# Designing a minibinder against a Corallococcus DUF4440 protein

The target is a DUF4440 domain-containing protein from Corallococcus.

Target sequence: MSHEATEAAAIRERMQRLYECWNQGDAQAYAACFTEDVDYVAFDGSHIQGRQANAEAHQALFDGVLRGSQLDGEVKSLRFLAPDVALIHTEGVIKLRWQRKAPKGRRSIQTMVAVKREGVWFFTAFQNTRIQPPNAFARFMLRLMTPKRSAAR

Starting binder: GFTKKQKEILQIVGMADNEEQLIEALEHAIKEIKNGEIKKALKSILSMVKKGMGVNKEKAVAMLIKVMEKQ

Modelled complex:
């Protein structure tokens, strides 16, 4: 087994731990998966600096609107930038406690950086982006900007 | 300002992305809120959504804020 395959498996285990912590609603455990100095950019563009601030923000959410929510996440790509630094993309969706089925329109993609510190992988950067396909008006405008003149509506 | 419960109700309604999710959110909010005037407003909004009267999440939140400001 290659060293890279072993390290990638370790990062994937850390990612599964991250999802477990969310699904338990445990803000301190969730934040502990990140470095003390993490840069965490939430879905709305809020920049949360540091593990403690990350824990406080998620505690507030898990005490309220995200109570009982379930995160269904998947690693889409993982590559090493250095032996102890990895770049990861994940996709996921959150099912809120009042929803009967997982929402199709709330899928998001994350860019994450993991670093290895004292033999353990931690996430040190997190950027969340909601996947939003263009609406009907935007699709119409894109068709008007296409060189062909016989665009369908 | 608004109580924690009031803010949570606004967030629950505001996270809907379509009519089905808005209905689910409103039905849940009705179960969780104890304030009679806010509950009446939620029921009225839910009725309007089910009747296809063009109430989206932004309109629903705005209507709720007006009711909450009177409380």
């Amino acid at each position: 087994m290659s060293h890279e395959a072993t390290e990638a498996a370790a990062i994937r285990e850390r990612m599964q731990r991250l999802y477990e912590c969310w699904n338990q609603g445990d803000a301190q455990a969730y934040a502990a998966c990140f470095t003390e100095d993490v840069d965490y950019v939430a879905f709305d563009g809020s920049h949360i600096q540091g593990r403690q601030a990350n824990a406080e923000a998620h505690q507030a959410l898990f005490d309220g609107v995200l109570r009982g929510s379930q995160l269904d996440g998947e690693v889409k790509s993982l590559r090493f930038l250095a032996p102890d630094v990895a770049l990861i993309h994940t996709e996921g969706v959150i099912k809120l406690r009042w929803q009967r089925k997982a929402p199709k329109g709330r899928r998001s993609i994350q860019t994450m950086v993991a670093v290895k510190r004292e033999g353990v992988w931690f996430f040190t950067a997190f950027q969340n982006t909601r996947i939003q396909p263009p609406n009907a008006f935007a699709r119409f405008m894109l068709r008007l900007m296409t060189p062909k003149r016989s665009a369908a509506r | 300002g608004f109580t924690k419960k009031q803010k949570e109700i606004l967030q629950i309604v505001g996270m809907a992305d379509n009519e089905e999710q808005l209905i689910e959110a409103l039905e849940h909010a009705i179960k969780e809120i104890k304030n009679g005037e806010i509950k009446k407003a939620l029921k009225s909004i839910l009725s309007m959504v089910k009747k296809g009267m063009g109430v989206n999440k932004e309109k629903a939140v705005a209507m709720l804020i007006k009711v909450m400001e009177k409380q």

Every structure and binding outcome here comes from computer prediction rather than measurement.

1. Is I12Y+E24W expected to increase the binder's affinity for the target? No, a large decrease is expected. In the starting binder, Ile12 in helix 1 rests against the target's Trp98, while Glu24 in helix 2 lies against target Arg100 and hydrogen-bonds to its backbone. The mutant cannot be placed reliably on the target, and this pair alone does not show which mutation is responsible.

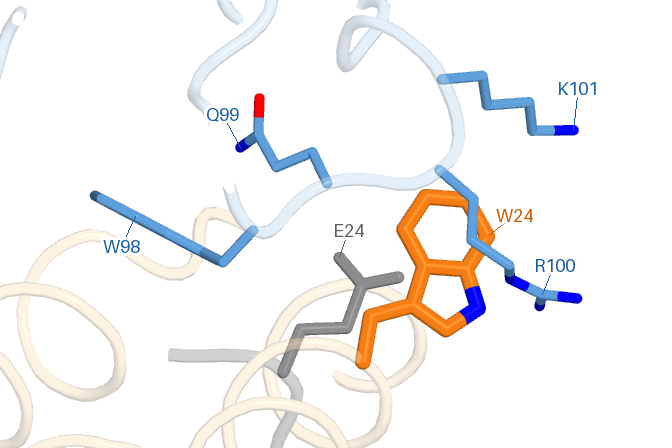
E24W near target Trp98, Gln99, Arg100 and Lys101, with the old side chain gray, the new one orange and the target's residues blue. Throughout, dashed lines are the polar contacts of just the one model drawn; a bond that most other predictions lack is treated as absent in the text.

2. Is predicted binding preserved with E24W alone? No, it is greatly reduced, again with no dependable pose. Replacing the binder's Glu24 with tryptophan is enough to do the damage, perhaps because it removes a negative charge beside the target's positive Arg100.

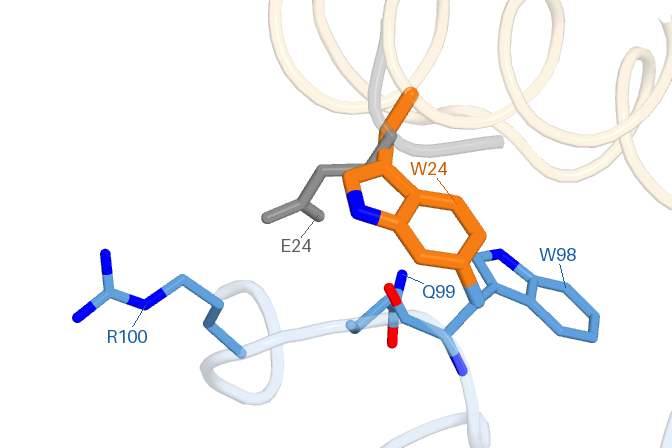
E24W with target Trp98, Gln99 and Arg100.

3. Is the N18D mutant predicted to be a stronger binder? No, it is modelled to bind about as well. Neither asparagine nor aspartate at this binder loop position keeps a steady contact with the target, so the added charge has no obvious partner.

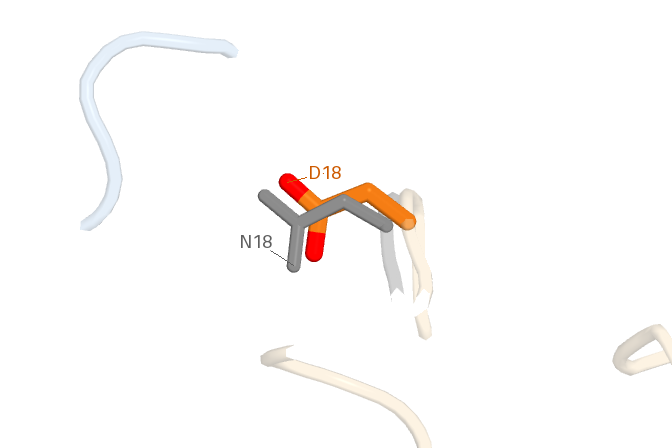
N18D, with no target residue close enough to draw.

4. Is M15F expected to raise affinity? No, little change is expected. Like methionine, phenylalanine at this helix 1 position sits against the target's Val65 and Leu96 and makes a backbone hydrogen bond to its Arg106. The ring finds no new partner, and the starting design remains the incumbent.

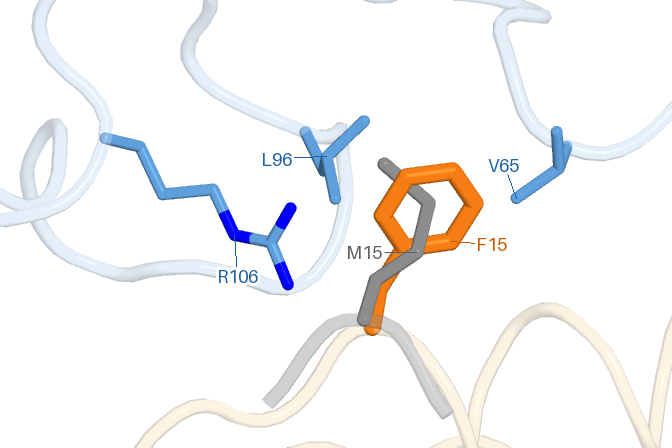
M15F beside target Val65, Leu96 and Arg106.

5. Does predicted binding hold up with I12V+D17N? No, it is reduced. The binder's loop residue Asp17 forms salt bridges with target Arg106 and Arg130, which neutral asparagine cannot make, and valine shortens the side chain that meets target Trp98. Either could matter, but the mutant's placement is too uncertain to tell.

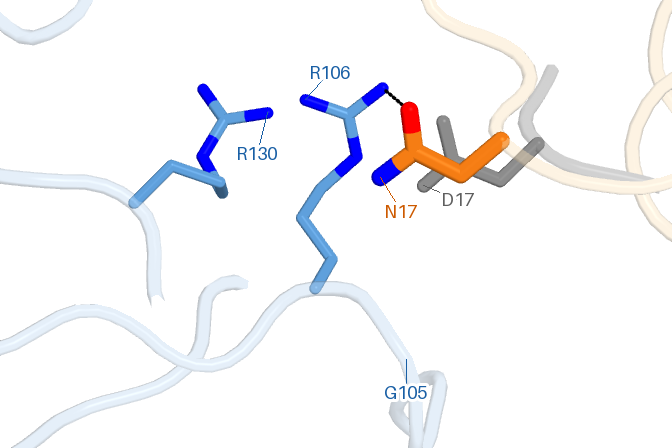
D17N with target Gly105, Arg106 and Arg130.

6. Is the E24N mutant modelled as a stronger binder? No, as a weaker one. It has no trustworthy pose, so the fate of the contact with target Arg100 is unknown. Since a small polar replacement also loses, bulk alone is unlikely to explain the sensitivity of binder position 24.

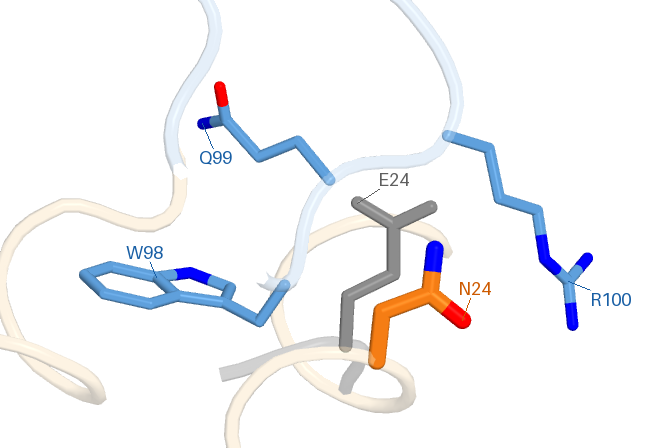
E24N near target Trp98, Gln99 and Arg100.

7. Is Q21E+H28A expected to increase affinity? Yes, an increase is expected. In the binder's helix 2, Gln21 only grazes target Gln99 and Pro103, whereas Glu21 settles against Pro103 and forms a salt bridge with target Arg106. Binder Ala28 gives up the histidine's hydrogen bond and packing with target Arg97 but still meets Trp98. The new salt bridge plausibly helps, though neither mutation is tested alone. Both enter the incumbent.

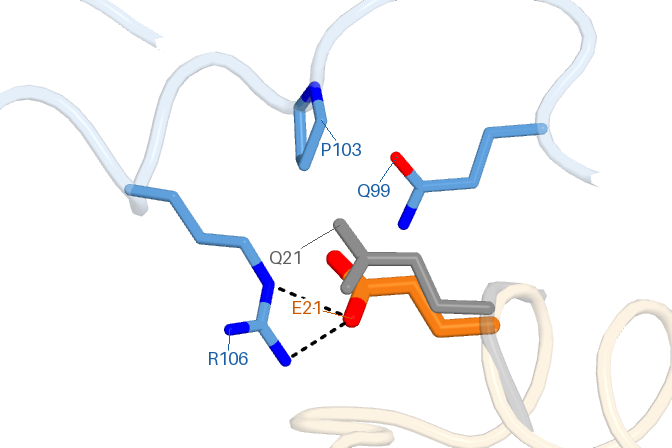
Q21E with target Gln99, Pro103 and Arg106.

8. Is predicted binding preserved in the D17E+M53E mutant? It is preserved and improved. The binder's Glu17 keeps the salt bridges to target Arg106 and Arg130 and restores packing against Arg106, which Asp17 lost in the previous step. Binder loop position 53 has no lasting target contact before or after. Glutamate's longer reach at 17 is a tempting explanation, but the mutations arrive together, and both are carried forward.

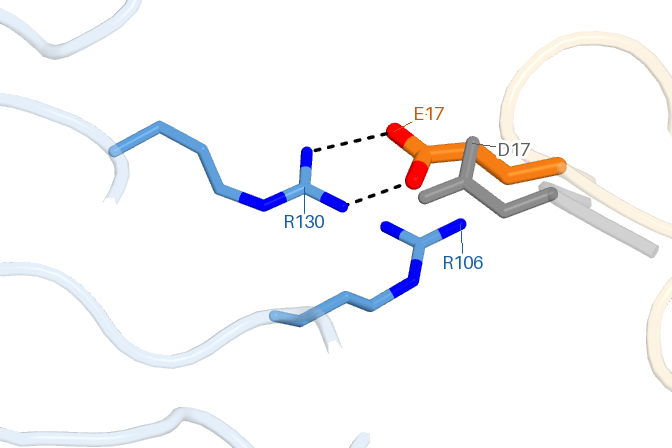
D17E beside target Arg106 and Arg130.

9. Is the E69K mutant predicted to bind more tightly? No, about equally well. This position in the binder's helix 4 makes no consistent contact with the target under either charge, which probably explains the indifference. The incumbent keeps Glu69.

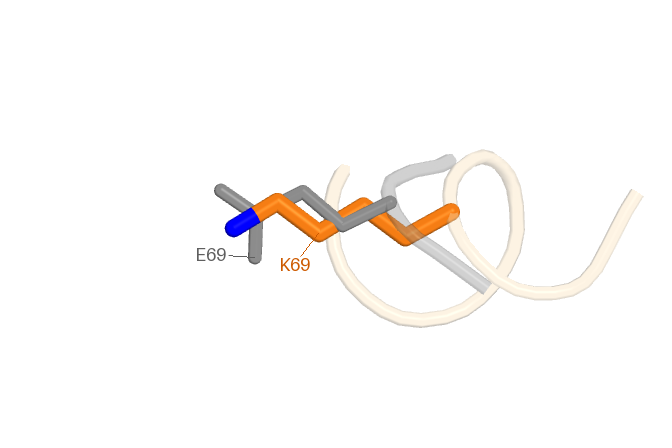
E69K, with no target residue near enough to show.

10. Is E8G+Q11A expected to improve affinity? No, a steep drop is expected. In the binder's helix 1, Glu8 lies against target Gly64 and forms salt bridges with Arg67 and Arg97, and glycine keeps none of this. Binder Gln11 rests on target Val65, which alanine only brushes. The binder's Met15 also shifts from Val65 to target Trp98, and its Glu32 loses a salt bridge to Arg67. Lost contacts and a helix loosened by glycine could both contribute.

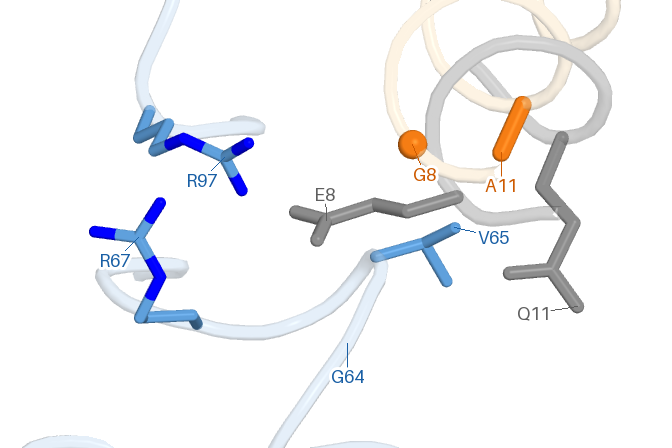
E8G+Q11A with target Gly64, Val65, Arg67 and Arg97.

11. Is modelled binding maintained with E24Y? No, it falls sharply. In the incumbent, Glu24 only skims target Trp98, Gln99 and Arg100, while tyrosine lies against Arg100 and hydrogen-bonds to it. Those local gains do not explain the result. Binder Met15 again trades target Val65 for Trp98, and every replacement tried at 24 removes a negative charge, so charge may matter more here than close contact.

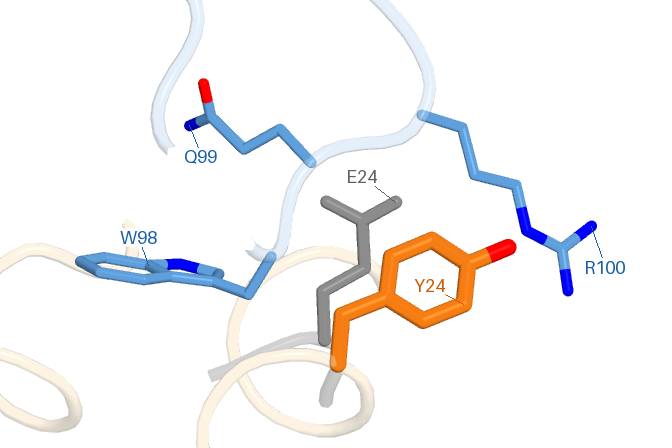
E24Y beside target Trp98, Gln99 and Arg100.

12. Is M15F, made on the current incumbent, predicted to give a stronger binder? Yes, stronger. Phe15 retains methionine's contacts with target Val65 and Leu96 and the backbone hydrogen bond to Arg106, and now also presses against target Phe43 and Arg106. Binder Gln11 gains a hydrogen bond to the Val65 backbone. The same mutation made little difference earlier, which suggests that the intervening changes let the ring sit more favorably. It joins the incumbent.

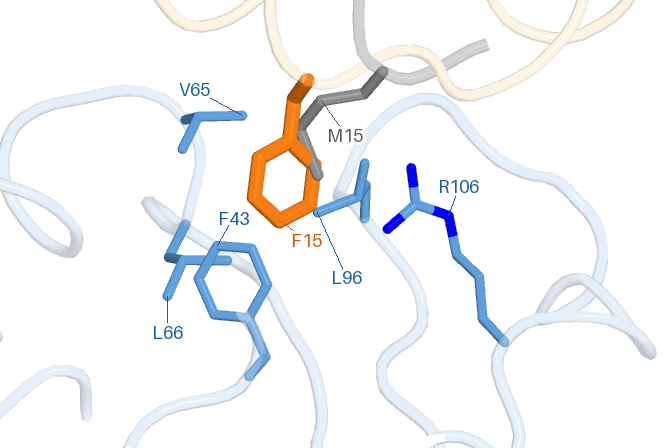
M15F among target Phe43, Val65, Leu66, Leu96 and Arg106.

13. Is E17R expected to increase affinity? No, a large decrease is expected. The binder's salt bridges to target Arg106 and Arg130 give way to a positive charge lying against both. The likely repulsion seems to outweigh a new hydrogen bond to the backbone of target Gly105. Binder Phe15 also loses touch with target Phe43.

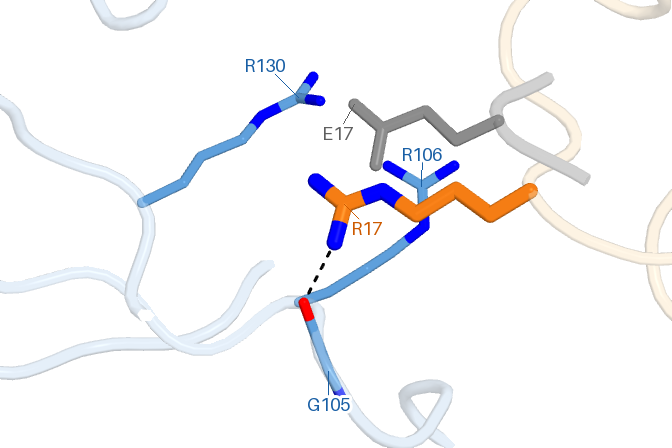
E17R with target Gly105, Arg106 and Arg130.

14. Is predicted binding preserved in the E8D mutant? No, it is reduced. The shorter acid keeps the salt bridge with target Arg67 but loses the one with Arg97, along with the packing against Gly64. The effects appear to spread along helix 1, where binder Gln11 no longer nestles against target Val65 and binder Phe15 parts from target Phe43.

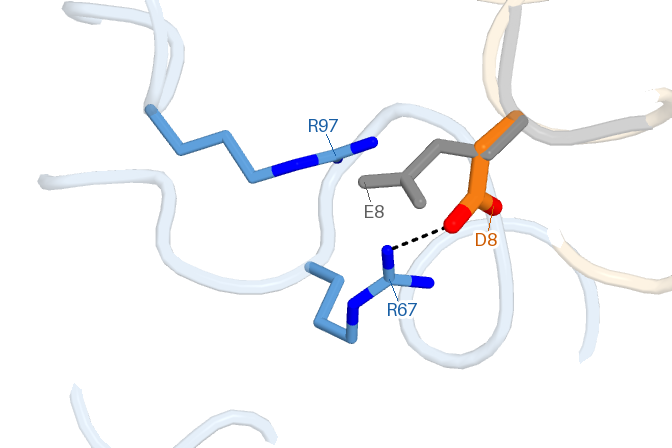
E8D near target Arg67 and Arg97, with the old binder laid onto the new pose.

15. Is the E8A mutant modelled as a stronger binder? Yes, stronger, and it becomes the incumbent. Alanine gives up the salt bridges to target Arg67 and Arg97 and only lightly touches Asp63 and Gly64, so its own contacts do not explain the gain. However, the binder's Lys5 no longer sits near the like-charged Arg67. Alanine also favors helices far more than aspartate or glycine does, so helix stability may count for more than charge at position 8.

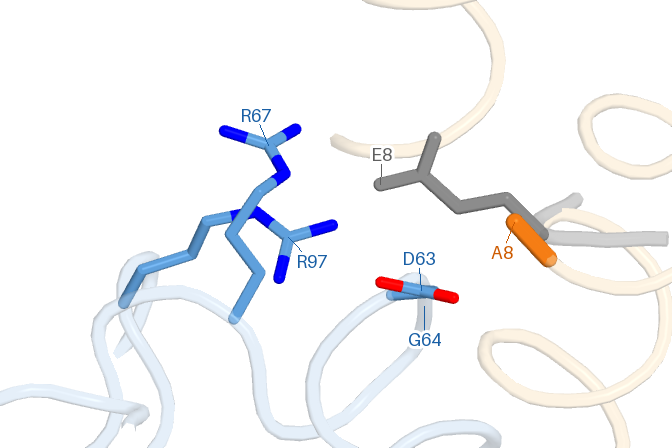
E8A with target Asp63, Gly64, Arg67 and Arg97.

16. Is F15I+E32Y expected to raise affinity? No, it is expected to fall a long way. Binder Ile15 keeps target Val65 and Leu96 and adds Trp98, but lacks the ring's packing against Phe43 and Arg106. In helix 2, the binder's Glu32 forms salt bridges with target Arg67 and Arg97, whereas tyrosine finds no steady partner. Binder Gln11 also loses its hydrogen bonds to the backbone of target Ala60 and Val65. The two mutations' shares in the loss cannot be separated.

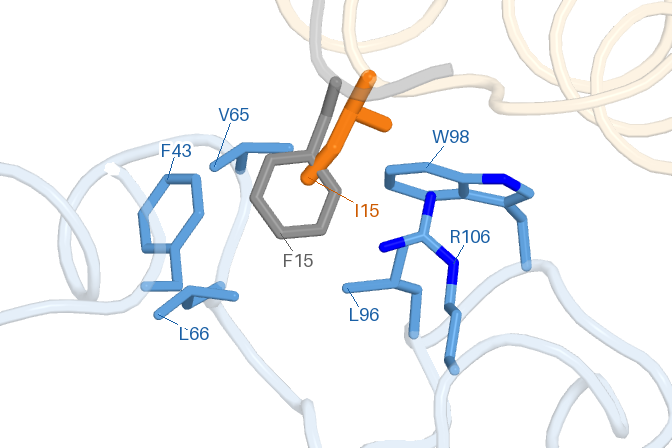
F15I among target Phe43, Val65, Leu66, Leu96, Trp98 and Arg106.

17. Does predicted binding hold up with I12F+E17Q? No, it is much reduced, and no reliable pose emerges. The incumbent's Ile12 fits against target Val65 and Trp98, where a ring might be crowded. Glutamine at binder position 17 lacks the charge that pairs with target Arg106 and Arg130. Either mutation or both could be responsible.

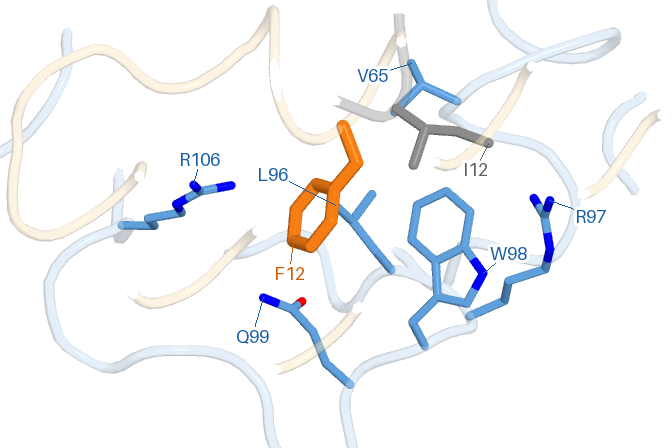
I12F with target Val65, Leu96, Arg97, Trp98, Gln99 and Arg106.

The best design overall is mutant 15, which carries E8A+M15F+D17E+Q21E+H28A+M53E. It is predicted to bind far better than the starting design, and its interface is modelled with confidence.

Final binder: GFTKKQKAILQIVGFAENEEELIEALEAAIKEIKNGEIKKALKSILSMVKKGEGVNKEKAVAMLIKVMEKQ

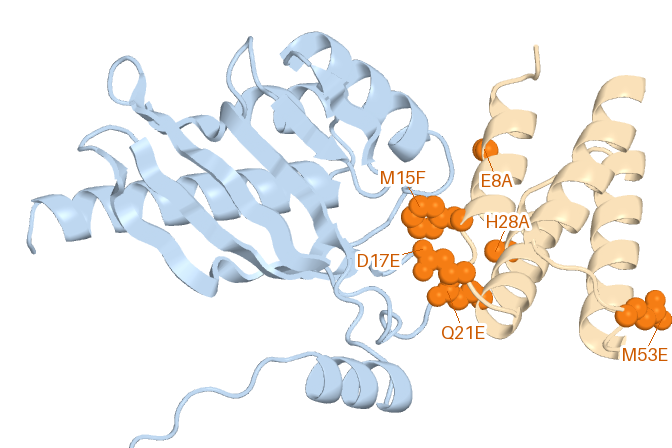
The whole final complex, with the target pale blue, the binder pale orange and the side chains that differ from the start as orange spheres.

The predictions favor a binder that combines hydrophobic packing with acids facing this target's arginines. In helix 1, they favor phenylalanine at 15, against target Phe43, Val65, Leu96 and Arg106, although its advantage appears only after other mutations. Beside it, binder Ile12 meets target Val65 and Trp98, and binder Gln11 hydrogen-bonds to the backbone of target Ala60 and Val65. From helix 2, the binder's small Ala28 also rests on Trp98.

The favored acids are the binder's Glu17, paired with target Arg106 and Arg130, its Glu21, paired with Arg106, and its Glu32, paired with Arg67 and Arg97. Glutamate also beats every alternative tried at binder position 24, despite making little contact. Not every salt bridge is worth keeping, though: at position 8, alanine is preferred to either acid.

The clearest things to avoid, by prediction, are arginine at binder position 17, aspartate at 8, and tryptophan, tyrosine or asparagine at 24. Neutral amides at 17, replacements for Ile12, and E8G, Q11A, F15I and E32Y also deserve caution, although each loses only as part of a pair.